Interviewer: The target is a HicA family addiction module toxin from the unclassified Parcubacteria group.

Target sequence: MQPDIPSDCSQKRFLKACKKAGLIIDYYGGKGSHAKAIDPKTNQFITVQNKLHRIIIKEKIKILNAWGYIISL

Starting nanobody, numbered sequentially: QVQLQESGGGLVQAGSSLRLACAATGSTFGIAQMGWYRQAPGKQRGMVAIITIRGVARYADSVKGRFTISRDNAKNTVYLQMNSLKPEDTATYYCHALRVREVGGRAKEDDYWGQGTQVTVSS

Here is the predicted structure of the unmutated complex.
């Protein structure tokens, strides 16, 4: 359960939280300068934009929670 | 594509126990939740028990204390231990899985259902 979600968040802040949760971070995805947070158990990933608004933060966290990760921003 | 295969149903006397199992196969990554629902003739399908990938379980009030859900994430299998069965528990029991992944930058949720297994509890 993710009780507090900020109104927006930088890519750097979101990826730091992902890395702390155990995801593998690919900072340099040669397609359009977006980063990837990769689930090492499955090689599935989400994309992380330069700035994430609250709705997008919720979507990403929903996916990561479904994969078994708890994200603290 | 996720396929769900249930087993363990049958005809038993009131007070007996049964254990249902449901295995998920196919593209099983991202299964956030698995669970059991049941439907008796003329009634709507209702939640019995659900469990998340992190092991957090929820139960319908009518089964609390009698039924226990558990999950083996390595096998993508969910179990329902049903103790102290009552005639009111008679129903077709359906396995359910909720899969979540990212498609086009958005969360995509897909529901999968098994074919159902009959549980009949006689007095």
């Amino acid at each position: 359960m993710q009780p507090d979600i900020p109104s927006d968040c930088s890519q750097k802040r979101f990826l730091k939280a992902c890395k702390k949760a155990g995801l593998i971070i690919d900072y340099y995805g040669g397609k359009g300068s977006h980063a990837k947070a990769i689930d090492p158990k499955t090689n599935q990933f989400i994309t992380v934009q330069n700035k994430l608004h609250r709705i997008i933060i919720k979507e990403k966290i929903k996916i990561l929670n479904a994969w078994g990760y708890i994200i603290s921003l | 594509q996720v396929q769900l295969q249930e087993s363990g149903g049958g005809l038993v006397q009131a007070g007996s126990s049964l254990r249902l199992a449901c295995a998920a196969t196919g593209s099983t990554f991202g299964i956030a939740q698995m669970g059991w629902y049941r439907q008796a003739p003329g009634k709507q399908r209702g939640m019995v028990a659900i469990i998340t990938i992190r092991g957090v379980a929820r139960y319908a009030d009518s089964v609390k204390g009698r039924f226990t859900i558990s999950r083996d994430n390595a096998k993508n299998t969910v179990y329902l231990q049903m103790n102290s069965l009552k005639p009111e528990d008679t129903a077709t029991y359906y396995c359910h899985a909720l899969r979540v992944r990212e498609v086009g930058g958005r969360a995509k949720e897909d529901d999968y259902w098994g074919q159902g297994t009959q549980v009949t509890v006689s007095s």

Designer: Every structure and binding outcome here is computed, not measured.

Interviewer: The first round is G30F+A107D. The binder's Gly30 grazes target Trp67, while Ala107 lies against target Lys62 and Ile63, its backbone hydrogen-bonded to Glu59. Would binding stay the same?

Designer: No, it is predicted to decrease, with no reliable binding pose. Aspartate may be repelled by Glu59, or phenylalanine may be too bulky. The starting design remains the parent sequence.

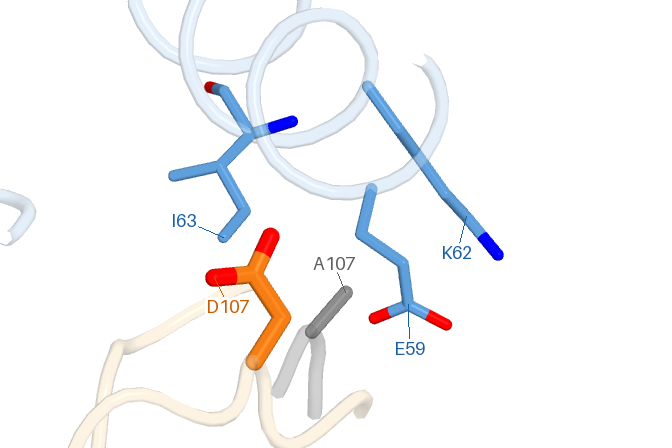
A107D beside target Glu59, Lys62 and Ile63, with the old side chain gray, the new orange and target residues blue. Dashes in these pictures mark polar contacts in a single prediction; the text counts only contacts that most of the models share.

Interviewer: G30A+R54Q changes Gly30 again, along with Arg54, which hydrogen-bonds to the target's Gly68 backbone and touches its Ile70. Harmful or helpful?

Designer: Roughly neutral in the predictions, so neither is kept. Ala30 has no lasting contact, and Gln54 only brushes target Gly68 and Tyr69. Arginine's contacts seem dispensable at this stage.

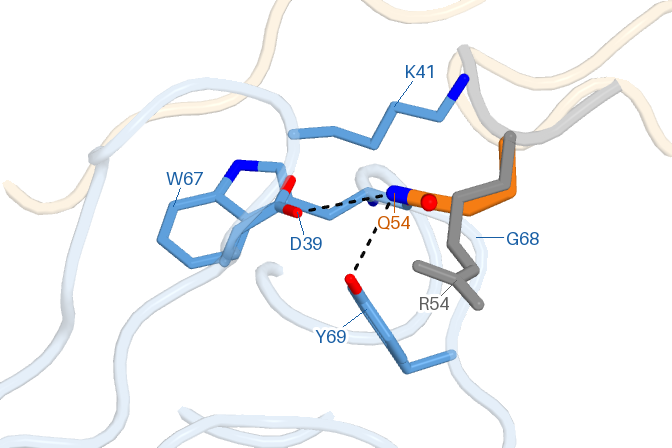
R54Q near target Trp67, Gly68 and Tyr69.

Interviewer: In CDR3, Arg99 has no stable target contact and Gly105 skims target Lys60. What does R99N+G105D do to affinity?

Designer: It raises predicted affinity, giving a new parent sequence. Asp105 forms a salt bridge with target Lys60 and hydrogen bonds with Thr47 and Gln49, while Asn99 lightly touches target Gln44. These polar contacts plausibly outweigh the lost salt bridge between binder Arg106 and target Glu59.

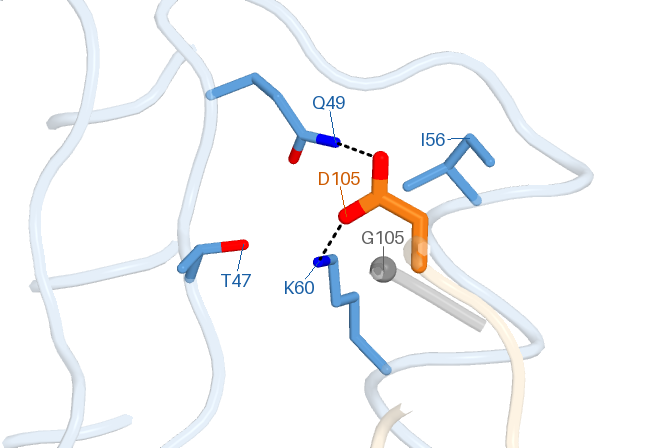
G105D among target Thr47, Gln49, Ile56 and Lys60.

Interviewer: Phe29 rests on target Thr42, and Ile53 brushes target Lys41, Ala66, Trp67 and Gly68. F29W+I53E: good idea or bad?

Designer: Bad; predicted binding drops sharply, and the complex becomes uncertain. Tryptophan may not fit, or glutamate may be costly to bury beside a largely nonpolar patch.

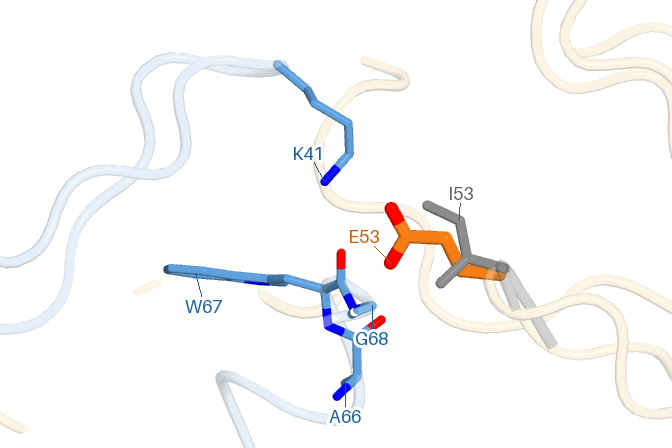
I53E near target Lys41, Ala66, Trp67 and Gly68.

Interviewer: Glu102 touches target Ile46 and Ile63, hydrogen-bonds to Thr47 and forms a salt bridge with Lys60. Arg106 leans on target Glu59. Would binding hold with E102V+R106H?

Designer: No, it is expected to fall steeply, and no trustworthy pose emerges. Valine cannot supply glutamate's polar bonds, a likely cause, though histidine may contribute.

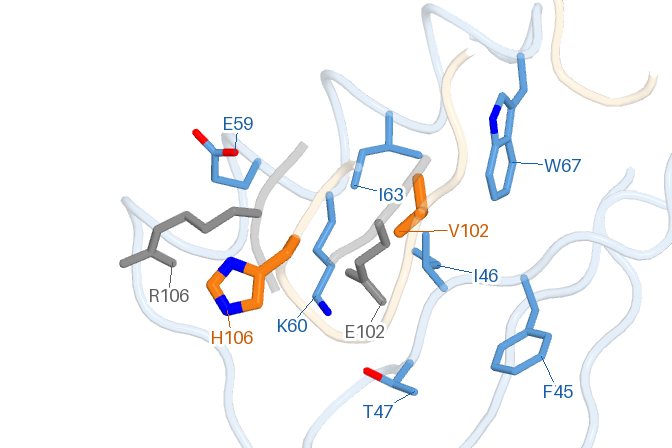
E102V+R106H with target Ile46, Thr47, Glu59, Lys60 and Ile63.

Interviewer: Ala32 sits against target Ala66, and Glu109 now only grazes target Lys62. Does A32P+E109Q harm or help?

Designer: It is predicted to help, and becomes the parent sequence. Pro32 nestles against target Thr42 and Trp67, while Gln109 makes no steady contact. Binder Asn99 gains a hydrogen bond to target Gln44, and Arg54 reaches target Tyr69. Asp105 trades its bonds to target Thr47 and Lys60 for contact with Ile56. Proline may stiffen CDR1 while offering tryptophan a nonpolar ring.

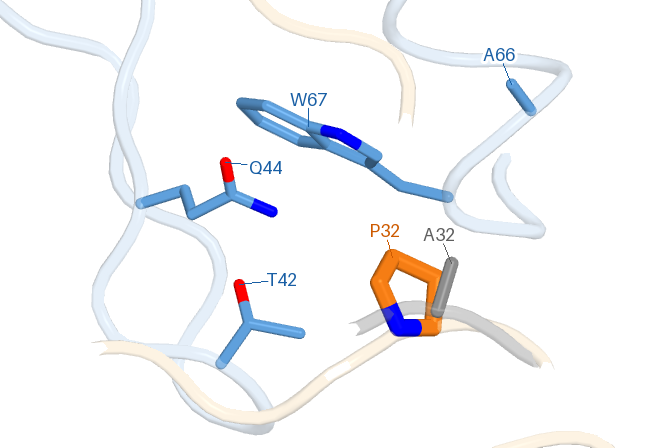
A32P near target Thr42, Ala66 and Trp67.

Interviewer: Phe29 now lies on target Gln44, and Arg101 skims target Gln44 and Ile63. How does F29L+R101Y affect affinity?

Designer: It lowers modelled affinity. Leu29 only brushes target Thr42, Asn43 and Gln44, and Tyr101 touches as lightly as arginine. Losing the flat aromatic face at 29 may matter more than some added packing elsewhere.

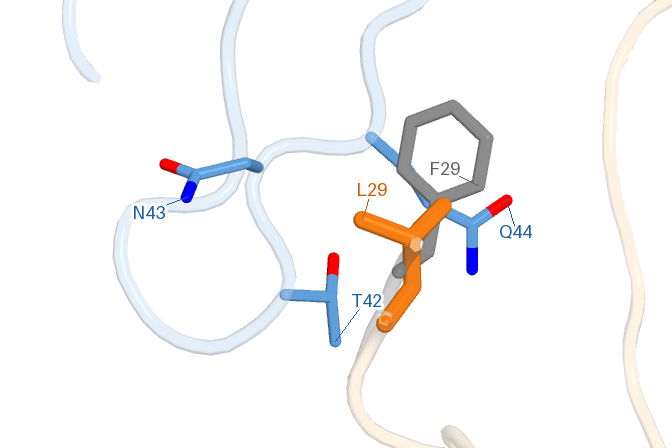
F29L beside target Thr42, Asn43 and Gln44.

Interviewer: Pro32 contacts target Thr42 and Trp67, and Asp105 contacts target Ile56. Is P32L+D105T a good idea?

Designer: No, computed binding drops heavily, leaving no dependable pose. Leucine is larger than proline and frees the backbone, while threonine removes a charge; either could be responsible.

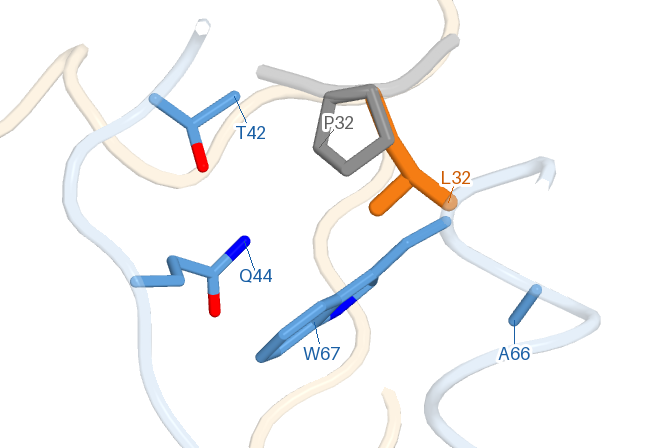
P32L near target Thr42, Ala66 and Trp67.

Interviewer: Ile31 has no regular target contact, and Arg106 still leans on target Glu59. Would I31L+R106S leave binding unchanged?

Designer: No, predicted binding increases, and this becomes the parent sequence. Leu31 stays off the target, Ser106 grazes target Glu59 and Ile63, and binder Asp105 gains a hydrogen bond to target Gln49. The loops may settle better, but the contacts explain little.

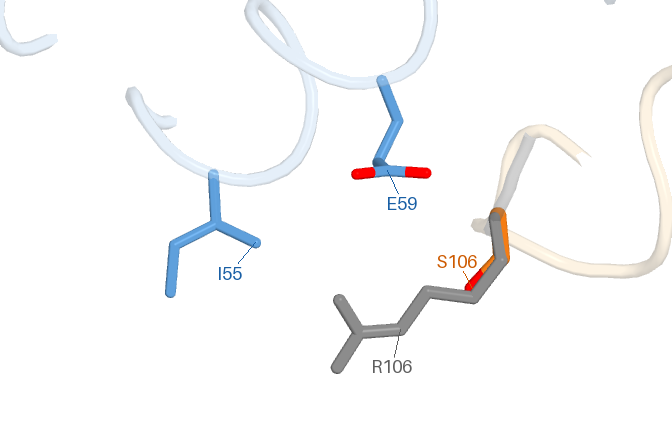
R106S near target Ile55 and Glu59.

Interviewer: P32S+D105G replaces the proline against target Thr42 and Trp67, and the aspartate at target Gln49 and Ile56. Harmful or helpful?

Designer: Very harmful, by prediction. Ser32 sits on target Ala66, and Gly105 merely skims target Lys60. Binder Phe29 loses target Gln44, while Gly30 and Ile53 lose their hold on target Thr42. That pattern suggests proline helps position its neighbours.

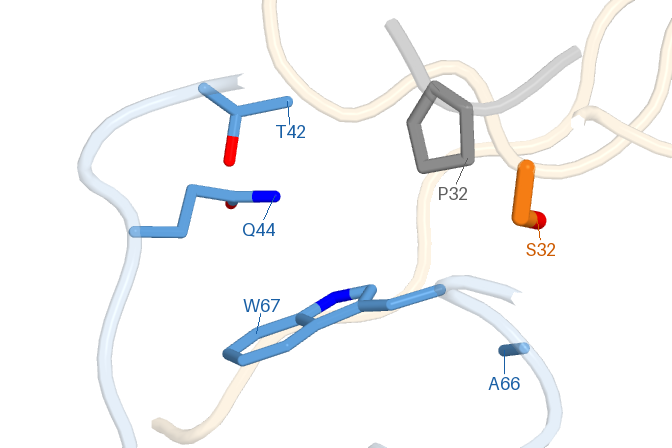
P32S near target Thr42, Gln44, Ala66 and Trp67.

Interviewer: D105G+S106R removes the same aspartate, plus the serine grazing target Glu59 and Ile63. What happens to affinity?

Designer: Predicted affinity is about unchanged, so the parent sequence stays. Gly105 brushes target Ile56 and Glu59, and Arg106 rests on Glu59 again. Arginine may compensate for the aspartate, or the previous round's loss may come mostly from Ser32.

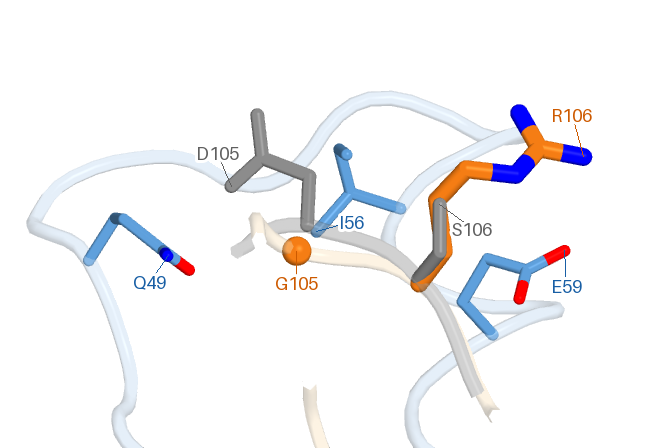
D105G+S106R beside target Gln49, Ile56 and Glu59.

Interviewer: Gly30 now shares a backbone hydrogen bond with target Thr42, and Asn99 bonds to target Gln44. G30D+N99V: good or bad?

Designer: Bad; expected binding falls a long way, with no convincing pose. Valine's side chain cannot hydrogen-bond, and aspartate may crowd the close backbone approach.

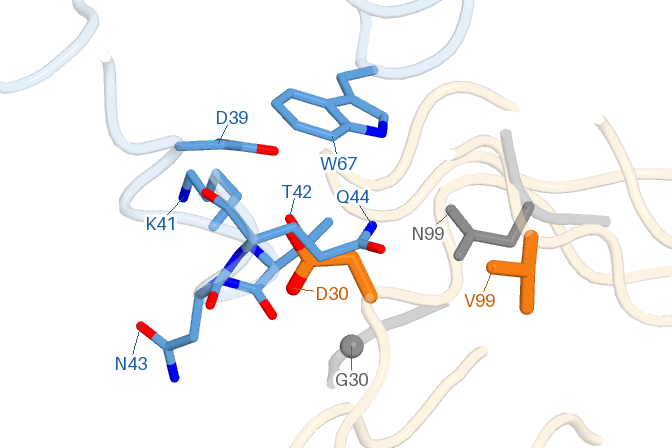
G30D+N99V near target Lys41, Thr42 and Gln44.

Interviewer: Glu102 still bonds to target Thr47 and Lys60, and Ser106 lightly touches target Glu59 and Ile63. Would binding be the same with E102A+S106T?

Designer: No, the prediction is far weaker and the pose unreliable. Serine to threonine is a modest change, so losing glutamate's reach and charge is the likelier cause.

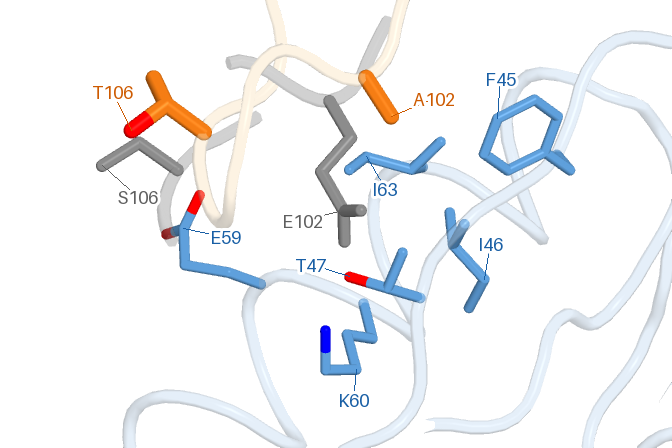
E102A+S106T with target Ile46, Thr47, Glu59, Lys60 and Ile63.

Interviewer: G30D+D105T alters the glycine bonded to target Thr42 and the aspartate bonded to target Gln49. Does it hurt or help?

Designer: It hurts predicted binding greatly. Asp30 only skims target Lys41 and Thr42, and Thr105 only skims target Gln49, Ile56 and Glu59. Binder Pro32 and Ile53 also lose target Thr42, and Arg54 its hydrogen bond to target Tyr69. Aspartate may push CDR1 away, though threonine could share the blame.

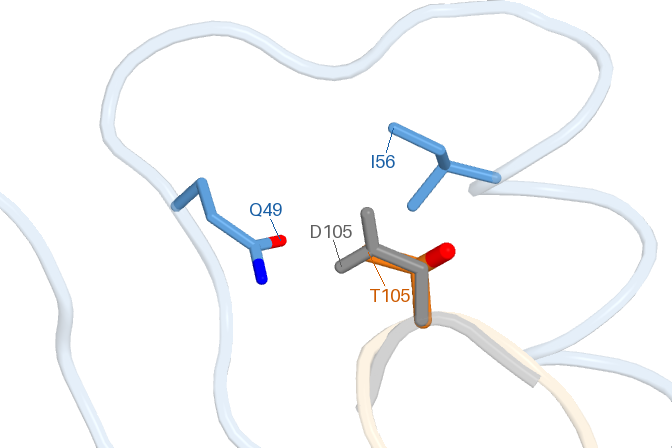
D105T beside target Gln49 and Ile56.

Interviewer: Arg54 now lies along target Lys41 and Tyr69, hydrogen-bonding to Tyr69 and the Trp67 backbone. Ser106 still grazes target Glu59 and Ile63. What does R54M+S106P do to affinity?

Designer: It lowers computed affinity drastically, and the pose is uncertain. Methionine lacks the hydrogen-bond donors that arginine and glutamine share, and proline may distort CDR3.

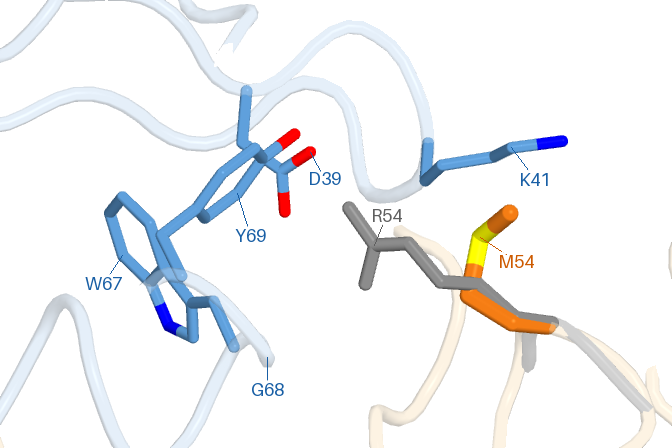
R54M near target Lys41, Trp67 and Tyr69.

Interviewer: Arg101 brushes target Gln44 and Ile63, while Glu102 bonds to target Thr47 and Lys60. Is R101E+E102L a good idea?

Designer: No, predicted binding drops severely, with no credible pose. Leucine could suit the target's Ile46 and Ile63 but cannot replace the polar bonds, and moving the acid one position along apparently does not rescue them.

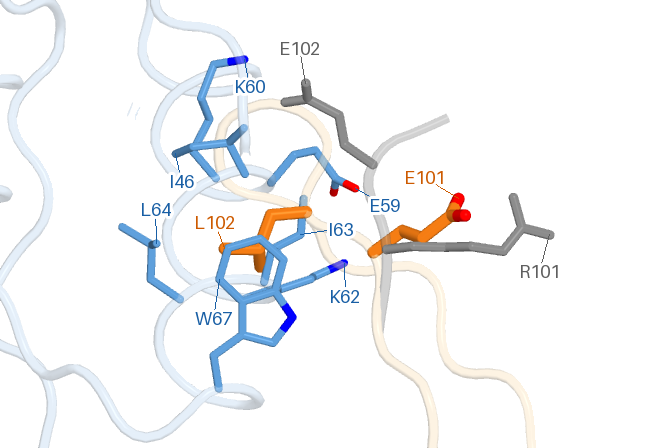
R101E+E102L with target Ile46, Glu59, Lys60 and Ile63.

Interviewer: Which design comes out best?

Designer: The one carrying I31L+A32P+R99N+G105D+R106S+E109Q. It has a confidently modelled interface and is predicted to bind far better than the start.

Final sequence: QVQLQESGGGLVQAGSSLRLACAATGSTFGLPQMGWYRQAPGKQRGMVAIITIRGVARYADSVKGRFTISRDNAKNTVYLQMNSLKPEDTATYYCHALNVREVGDSAKQDDYWGQGTQVTVSS

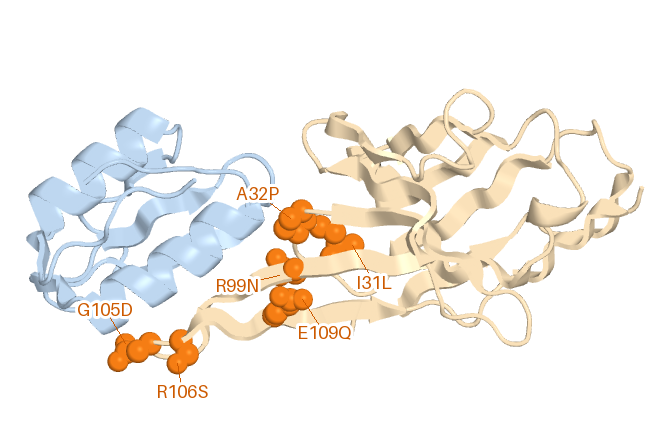
The final complex, with the target pale blue, the binder pale orange and side chains that differ from the start as orange spheres.

Interviewer: What does this target want from a binder?

Designer: The mutations come in pairs, so individual preferences are inferences. In CDR3, the predictions favor glutamate at 102, reaching past target Ile46 and Ile63 to bond with Thr47 and Lys60. Nonpolar Val100 and small Ala107, present in every parent sequence, cover the target helix around Ile63 and add backbone hydrogen bonds. Asn99 suits target Gln44. Asp105 suits target Gln49, although glycine there is tolerated alongside Arg106.

Around the target's Lys41 to Gln44 stretch and its Trp67 and Tyr69, the predictions favor phenylalanine at binder position 29, a tiny residue at 30, proline at 32, nonpolar isoleucine at 53 and a hydrogen-bond donor at 54.

They argue against nonpolar replacements at 102, bulk or charge at 30, leucine or serine at 32 and threonine at 105, and more tentatively against acids at 53 or 107.